# A nanobody against a FeoA-like domain

The surface this nanobody covered had a helical stretch on one side and a set of strands and loops on the other, with hydrophobic side chains lying among charged ones. It belonged to a ferrous iron transporter FeoA-like domain-containing protein from Lactobacillales.

The target sequence: MKLLELKLKEEAVIKKVAHPDEQMNQRLLDLGFYAGGRVKMVLISPKKDPKAYEVRGTVIAIRNDDAKYIEVEVEE

The starting nanobody: DVQLVESGGGLVQAGGSLRLSCAASGFTFSDYPMYWGRQAPGKGREWVSGILWDVKYTYYASSVKGRFTISRDNAKNTLYLQMNNLKPEDTALYYCATNGLGFYGPLPGGIYWGQGTQVTVSS

Predicted starting complex, target first:
Amino acid sequence: MKLLELKLKEEAVIKKVAHPDEQMNQRLLDLGFYAGGRVKMVLISPKKDPKAYEVRGTVIAIRNDDAKYIEVEVEE
Amino acid sequence: DVQLVESGGGLVQAGGSLRLSCAASGFTFSDYPMYWGRQAPGKGREWVSGILWDVKYTYYASSVKGRFTISRDNAKNTLYLQMNNLKPEDTALYYCATNGLGFYGPLPGGIYWGQGTQVTVSS
């Protein structure tokens, strides 16, 4: 599933980050969005875009247009 | 040229207060989330607080929640951190940052950091 499809307070493991813009891809990696990393949906703006995610000890807001390139899997 | 310049650091006794400022230039400040981070001597960087485009959306590390308040003044292109009830473990270099992920699109170049301002809390 895509990162933007997480429900509020749902946790997942990042499977793949493949943004077509190379600079954006590197920025996402630097922020902690990498395969095997954990992520949690923590905030939905009133218009449901952008959304905010807790990753590597901080909260990052990401527009849906960028979050659609981040694949995640909900697991236990 | 994106620039972030912190000020307001100094020496303060435990229980005291300081207000940090970060002057931002080179981008449309109101469109971007802003963060405070810190690095204590001999330790890695940690995020302290963040504020999104809407000033109602704030985040605090558990170690500072209830003591620190982040705010921004978009008319002055300035980010603030009000630090109350300071403790010796708050001693660190404090820096502001933006991850460049703006409401209308990203800044080029990735994540931007200021040079930092030193906060020292004596017991």

Every structure and every change in binding that follows was computed, not measured. We will number residues sequentially along each chain, without an antibody numbering scheme.

At the start, the binder's CDR3 lay against the helical side, touching target M24, R27, D30 and L31. Its CDR2 covered target L43, P50 and much of the stretch from G57 to A61. From CDR1, Y35 made a hydrogen bond to the backbone of target V59, while the framework's W47 rested on target T58.

## The rim and the central strand

Introducing V55F and Y104F into the binder increased its predicted affinity for the target. Neither original residue had held a steady contact. Now F55, in CDR2, packed against target S45 and P50, while F104, in CDR3, only grazed target R63. An aromatic ring reaches farther than valine and sits well against proline, so F55 offered a plausible explanation, but the edits were never separated. Both were carried forward.

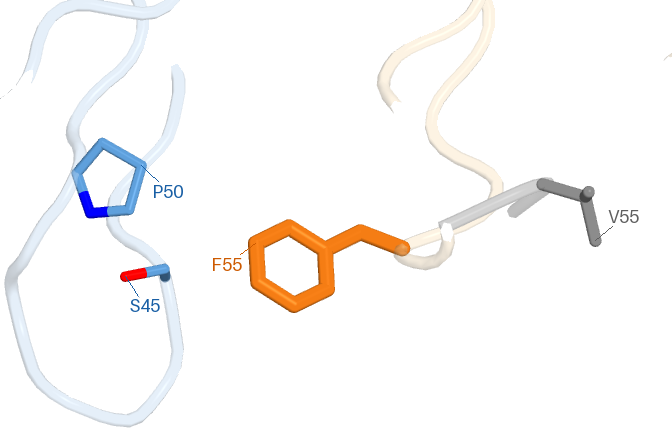
V55F beside target S45 and P50, with the old binder laid onto the new pose, the old side chain gray, the new one orange and target residues blue. These views use one predicted model apiece and draw its polar contacts as dashes; the text counts only contacts that most of the models share.

The variant with Y59N, G109N and I111F was predicted to associate far less readily than the best design so far. Binder Y59 had lain along target G57, T58 and V59, hydrogen bonding to the G57 backbone. In CDR3, G109 had brushed target Q23 and R27, and I111 had packed against target L31. The variant had no reliable pose. Asparagine probably could not cover the strand as tyrosine had, though any of the edits could have contributed.

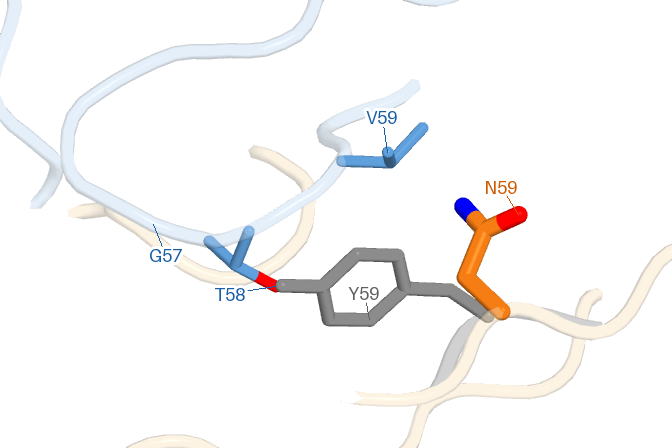
Y59N laid onto the earlier pose, with target G57, T58 and V59.

## CDR3 and the helical side

Carrying P106S, the binder was predicted to fall far short of the best design so far. Its proline had rested on target M24, and with serine there, the complex could not be placed with confidence. Proline supplies a nonpolar ring and restrains the backbone, and this version of the binder may have depended on either property.

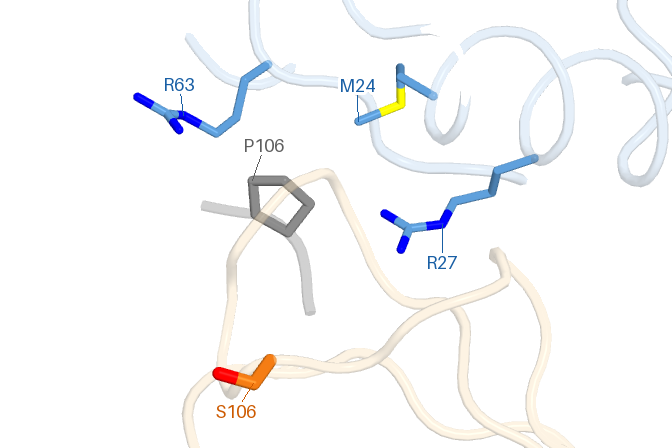
P106S laid onto the earlier pose, with target M24, R27 and R63.

Introducing L107E, G109A and I111R sharply decreased the modelled affinity. Binder L107 had made a backbone hydrogen bond to target R27, with binder G109 lightly touching the helix and I111 against target L31. No trustworthy new contacts emerged. Trading two hydrophobic side chains for charged ones may have suited this patch poorly, but the methyl group added at 109 was also a suspect.

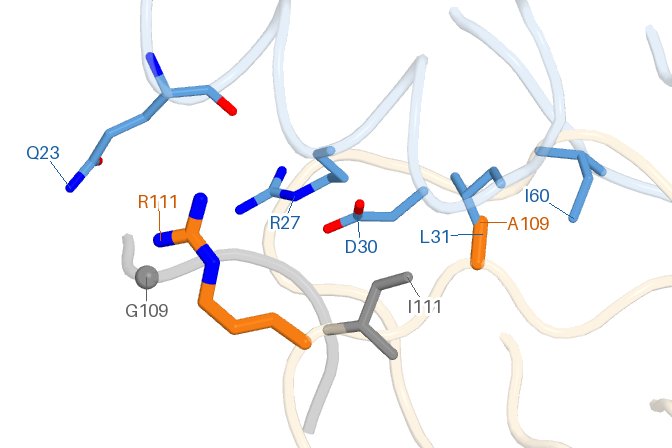
I111R and G109A laid onto the earlier pose, with target Q23, R27, D30 and L31.

The L101M variant was expected to associate much less readily than the best design so far. Binder L101 had packed against target M24 and R27, and methionine left the binding arrangement uncertain. Both residues are hydrophobic, but methionine is longer, unbranched and more flexible. In this setting, leucine's shape may have helped hold the loop in place.

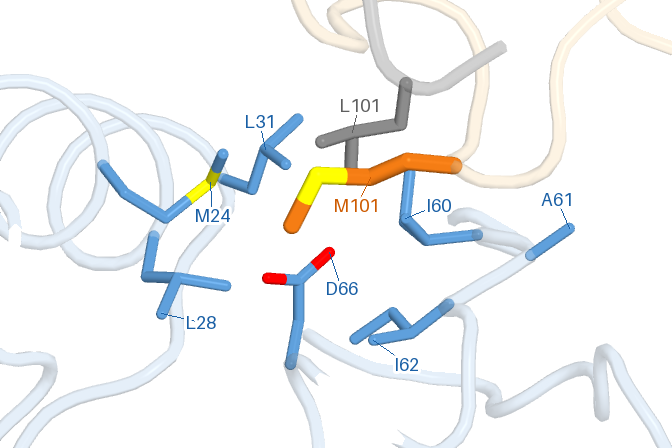
L101M among target M24, L28, L31, I60 and I62.

With P106S and L107I together, the binder was predicted to underperform the best design so far by a wide margin. These edits altered the proline on target M24 and the residue whose backbone bonded to target R27, and no dependable pose resulted. Since P106S alone had already been costly, we learned little about isoleucine at 107.

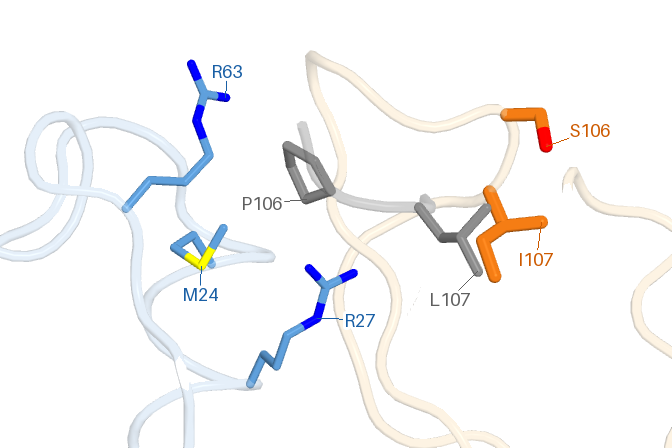
P106S and L107I laid onto the earlier pose, with target M24, R27 and R63.

## The two flanks, at target P50 and L31

Introducing W53E into CDR2 decreased the predicted affinity. The tryptophan had covered target P50 and A61, whereas the glutamate variant had no well-defined position. The edit removed a broad nonpolar surface and also put a negative charge directly beside the binder's own D54, a pairing that may have been unfavorable.

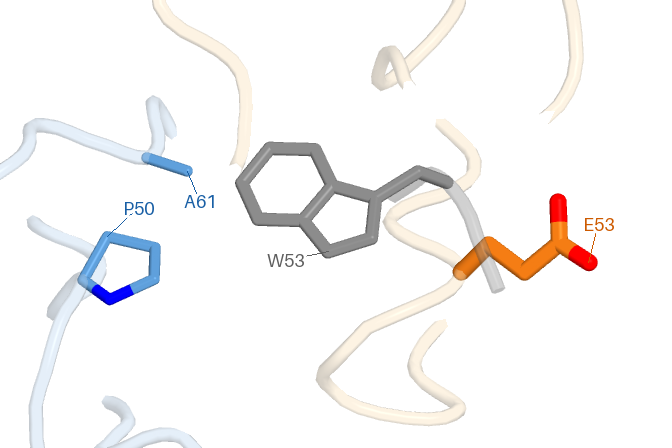
W53E with target P50 and A61.

Back in CDR3, the G109F variant was predicted to associate far less readily than the best design so far. The glycine had just reached target Q23 and R27, and the phenylalanine's contacts could not be established. Glycine lets a backbone approach closely and turn in unusual ways, so a bulky ring may have crowded the helix or distorted the loop.

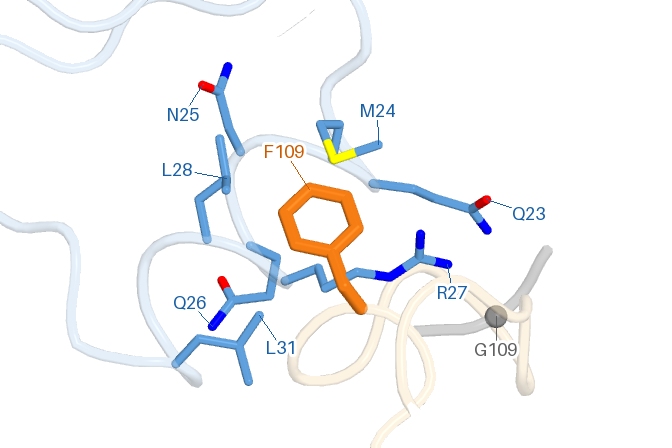
G109F laid onto the earlier pose, with target residues including Q23, M24 and R27.

The binder carrying I111L fell well behind the best design so far in computed binding. Its isoleucine had packed against target L31, and leucine gave no convincing pose. These side chains differ only in where they branch, which suggested that shape mattered here beyond simple hydrophobicity.

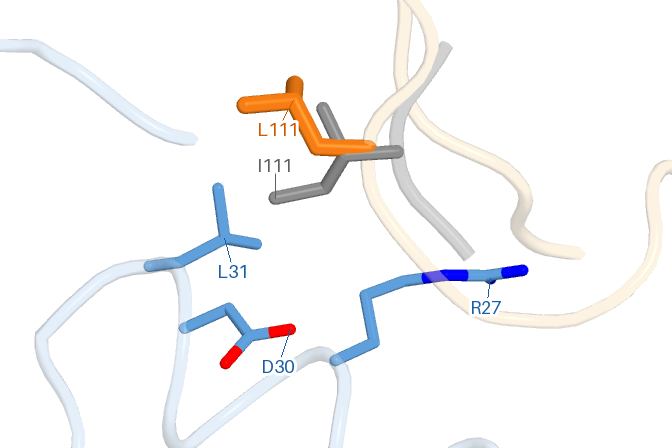
I111L laid onto the earlier pose, with target R27, D30 and L31.

## CDR2 over the strands and loops

Introducing D54V increased the binder's predicted affinity. The aspartate had made no steady contact, but valine packed against target P50. Its surroundings adjusted too: binder F55 gained target I44, while binder W53 lost target A61 and binder F103 lost target P50. A small hydrophobic group presumably suited the proline ring better than a carboxylate, which is costly to withdraw from water. D54V joined V55F and Y104F in the best design so far.

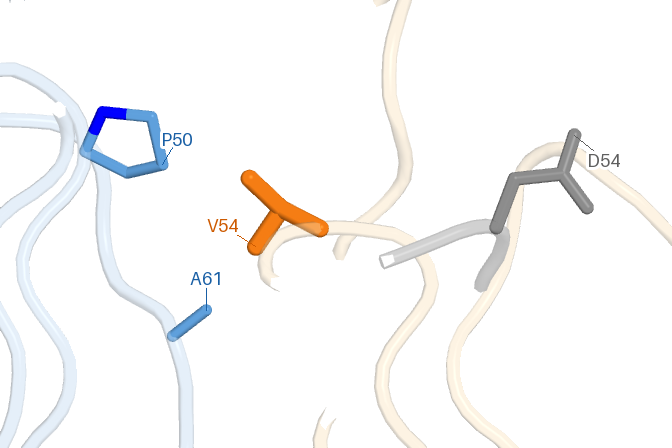
D54V with target P50 and A61, the old binder laid onto the new pose.

The variant with V54L and Y59N was expected to associate much less readily than that design. It changed both the new contact with target P50 and the tyrosine lying across target G57 to V59, and its placement was unreliable. Y59N had now appeared in two large predicted losses, consistent with a need for the ring, although it was never tested alone.

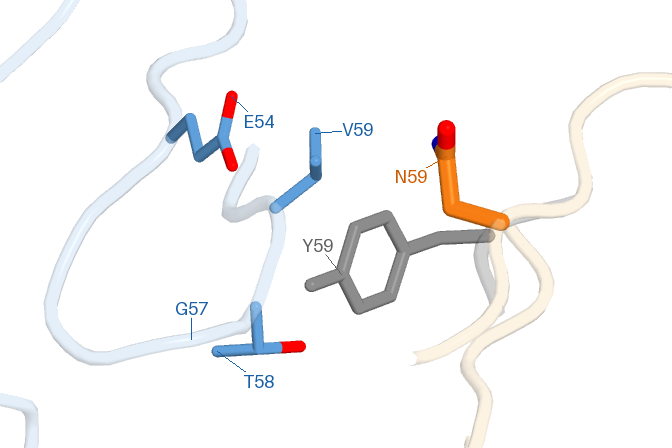
Y59N laid onto the earlier pose, with target E54, G57, T58 and V59.

Carrying W53E, this time beside V54, the binder was predicted to outperform the best design so far. The tryptophan had still touched target P50, whereas glutamate made no steady contact. Instead, binder F55 gained packing against target P50 and A61, while binder F103 lost its backbone hydrogen bond to target R63.

Why did the same edit reverse its effect? Perhaps valine had made the tryptophan dispensable by covering target P50, and had also spared the glutamate an acidic neighbor. W53E was kept.

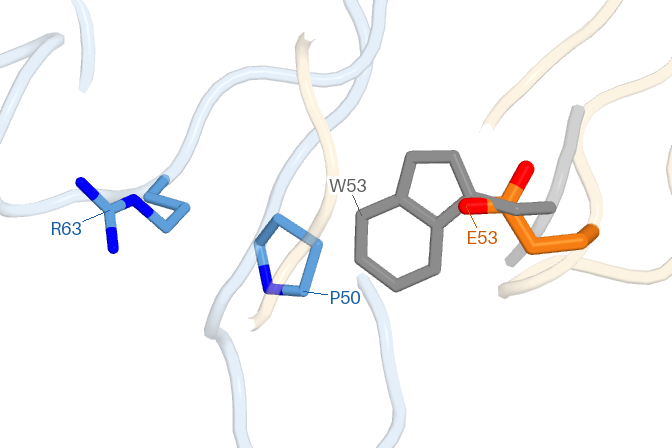
W53E with target P50 and R63.

Introducing F55L and L101I greatly decreased the modelled affinity. By now binder F55 was nestled among target L43, I44, S45, P50, K51, A52 and A61, while binder L101 still met target M24 and R27. The variant could not be positioned reliably. Leucine may have been too small to replace the ring, but the altered branching at 101 could also have mattered.

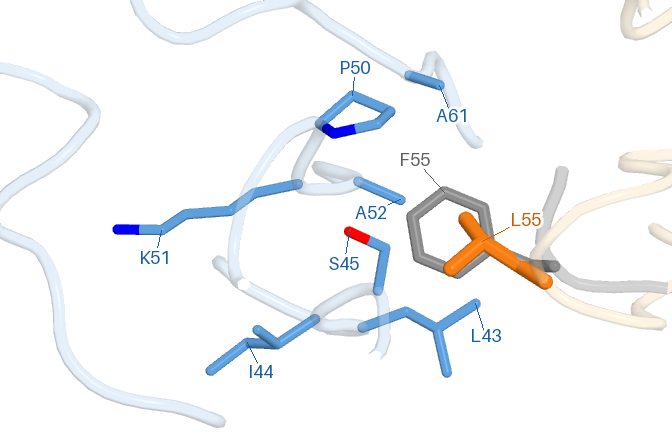
F55L among target L43, I44, S45, P50, K51, A52 and A61.

## CDR1 and CDR3 across the middle

The P33D variant was predicted to associate more readily than the best design so far. This CDR1 proline had held no steady contact, and aspartate only skimmed target A61, so the contacts did not explain the gain. The edit was carried forward.

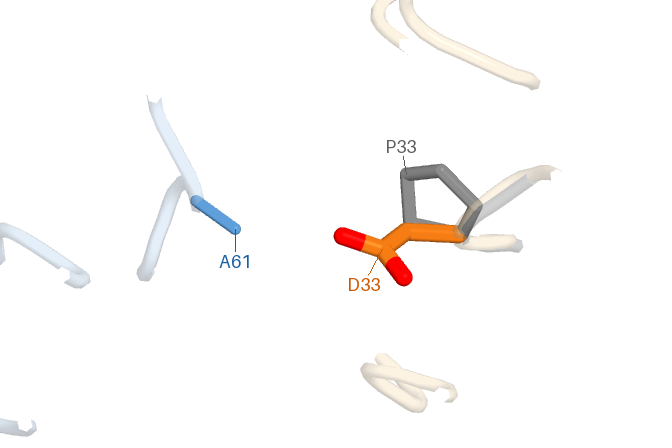
P33D beside target A61.

With G102S, the binder roughly matched the best design so far in predicted binding. Glycine and serine both made only glancing contact with target R63, suggesting room for a small side chain but little for it to do. The design stayed as it was.

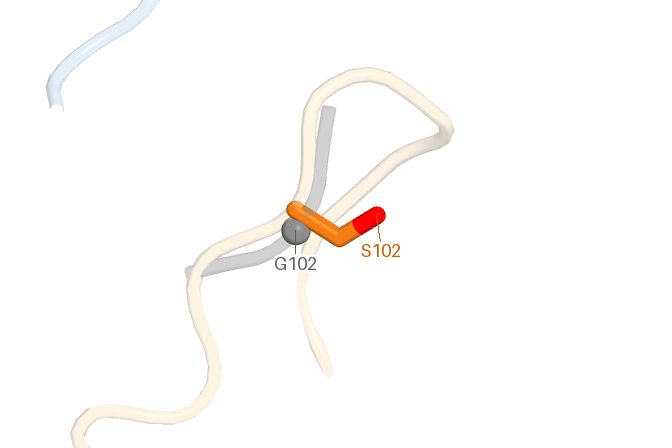
G102S, with no target residue close enough to be drawn.

Introducing L101M, G102S and P106S together increased the predicted affinity. Binder M101 kept leucine's packing against target M24 and R27, and binder S102 still grazed target R63. Binder S106 only brushed target M24 and R27, where proline had packed against M24. Elsewhere, binder Y35 gained target I60 and binder F103 recovered its backbone hydrogen bond to target R63, while binder G100 lost its own to target R27.

Remember that L101M and P106S had each caused a large predicted loss alone. They may have accommodated each other in a reshaped loop, or the intervening CDR1 and CDR2 edits may have made CDR3 more tolerant. No single edit could take the credit, and all three were kept.

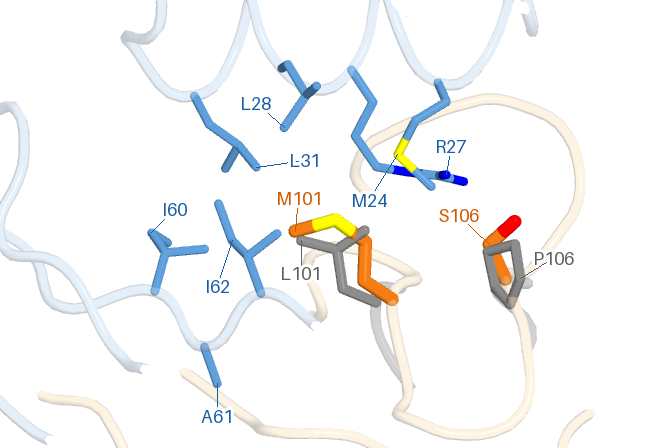
L101M and P106S with target residues including M24, R27, L31 and I60.

The N99R variant was predicted to associate far less readily than the best design so far. Arginine retained the asparagine's backbone hydrogen bond to target R27 and its packing against target L31. It even added packing against target T58 and I60 and hydrogen bonds to T58 and the V59 backbone, while binder M101 gained target I60.

However, binder Y35 lost target I60, binder W47 lost target G57, and binder L52 lost target V59. The long, charged side chain may have wedged into the center at its neighbors' expense, or been costly to bury. It was not kept.

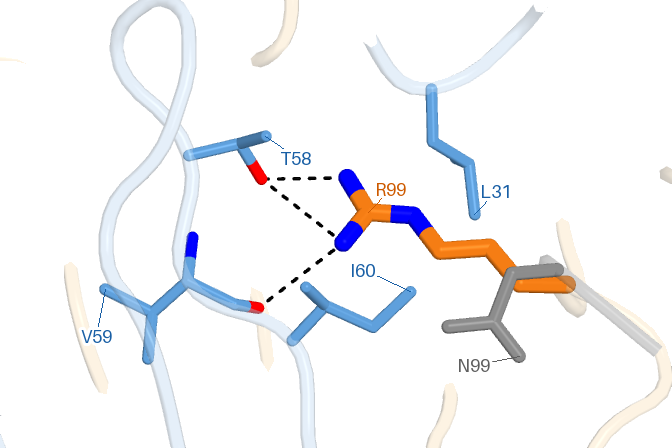
N99R with target L31, T58, V59 and I60.

## The whole interface

The best design overall carried P33D, W53E, D54V, V55F, L101M, G102S, Y104F and P106S. It was predicted to bind far better than the start, with a confidently modelled interface.

Its sequence: DVQLVESGGGLVQAGGSLRLSCAASGFTFSDYDMYWGRQAPGKGREWVSGILEVFKYTYYASSVKGRFTISRDNAKNTLYLQMNNLKPEDTALYYCATNGMSFFGSLPGGIYWGQGTQVTVSS

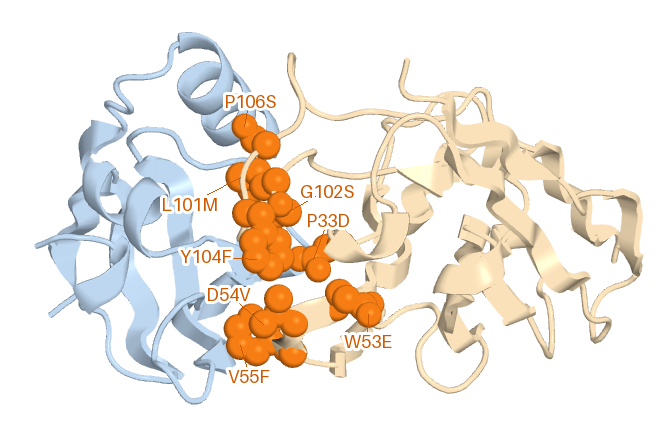
The final complex, with the target pale blue, the binder pale orange and side chains that differ from the start as orange spheres.

So what did this target want? Around target P50, the predictions favored a small hydrophobic valine at binder position 54 and an aromatic ring at 55. Along target G57 to I60, the best design retained the binder's aromatic Y35, W47, Y57 and Y59, together with L52, while binder F103 covered target D49, P50 and R63.

On the helical side, the predictions favored a compact asparagine at binder position 99, a hydrophobic residue at 101, glycine at 109 and isoleucine at 111. Target R27 was held by backbone hydrogen bonds from binder N99, L107 and G109, so the loop's shape probably mattered alongside its side chains.

The predictions argued against arginine at binder position 99, bulk at 109 and even leucine at 111, and less directly against losing the rings at 55 and 59. Positions 53, 101 and 106 depended on their company: glutamate at 53 was favored only once valine occupied 54, and M101 and S106 only together, alongside S102, after CDR1 and CDR2 had changed.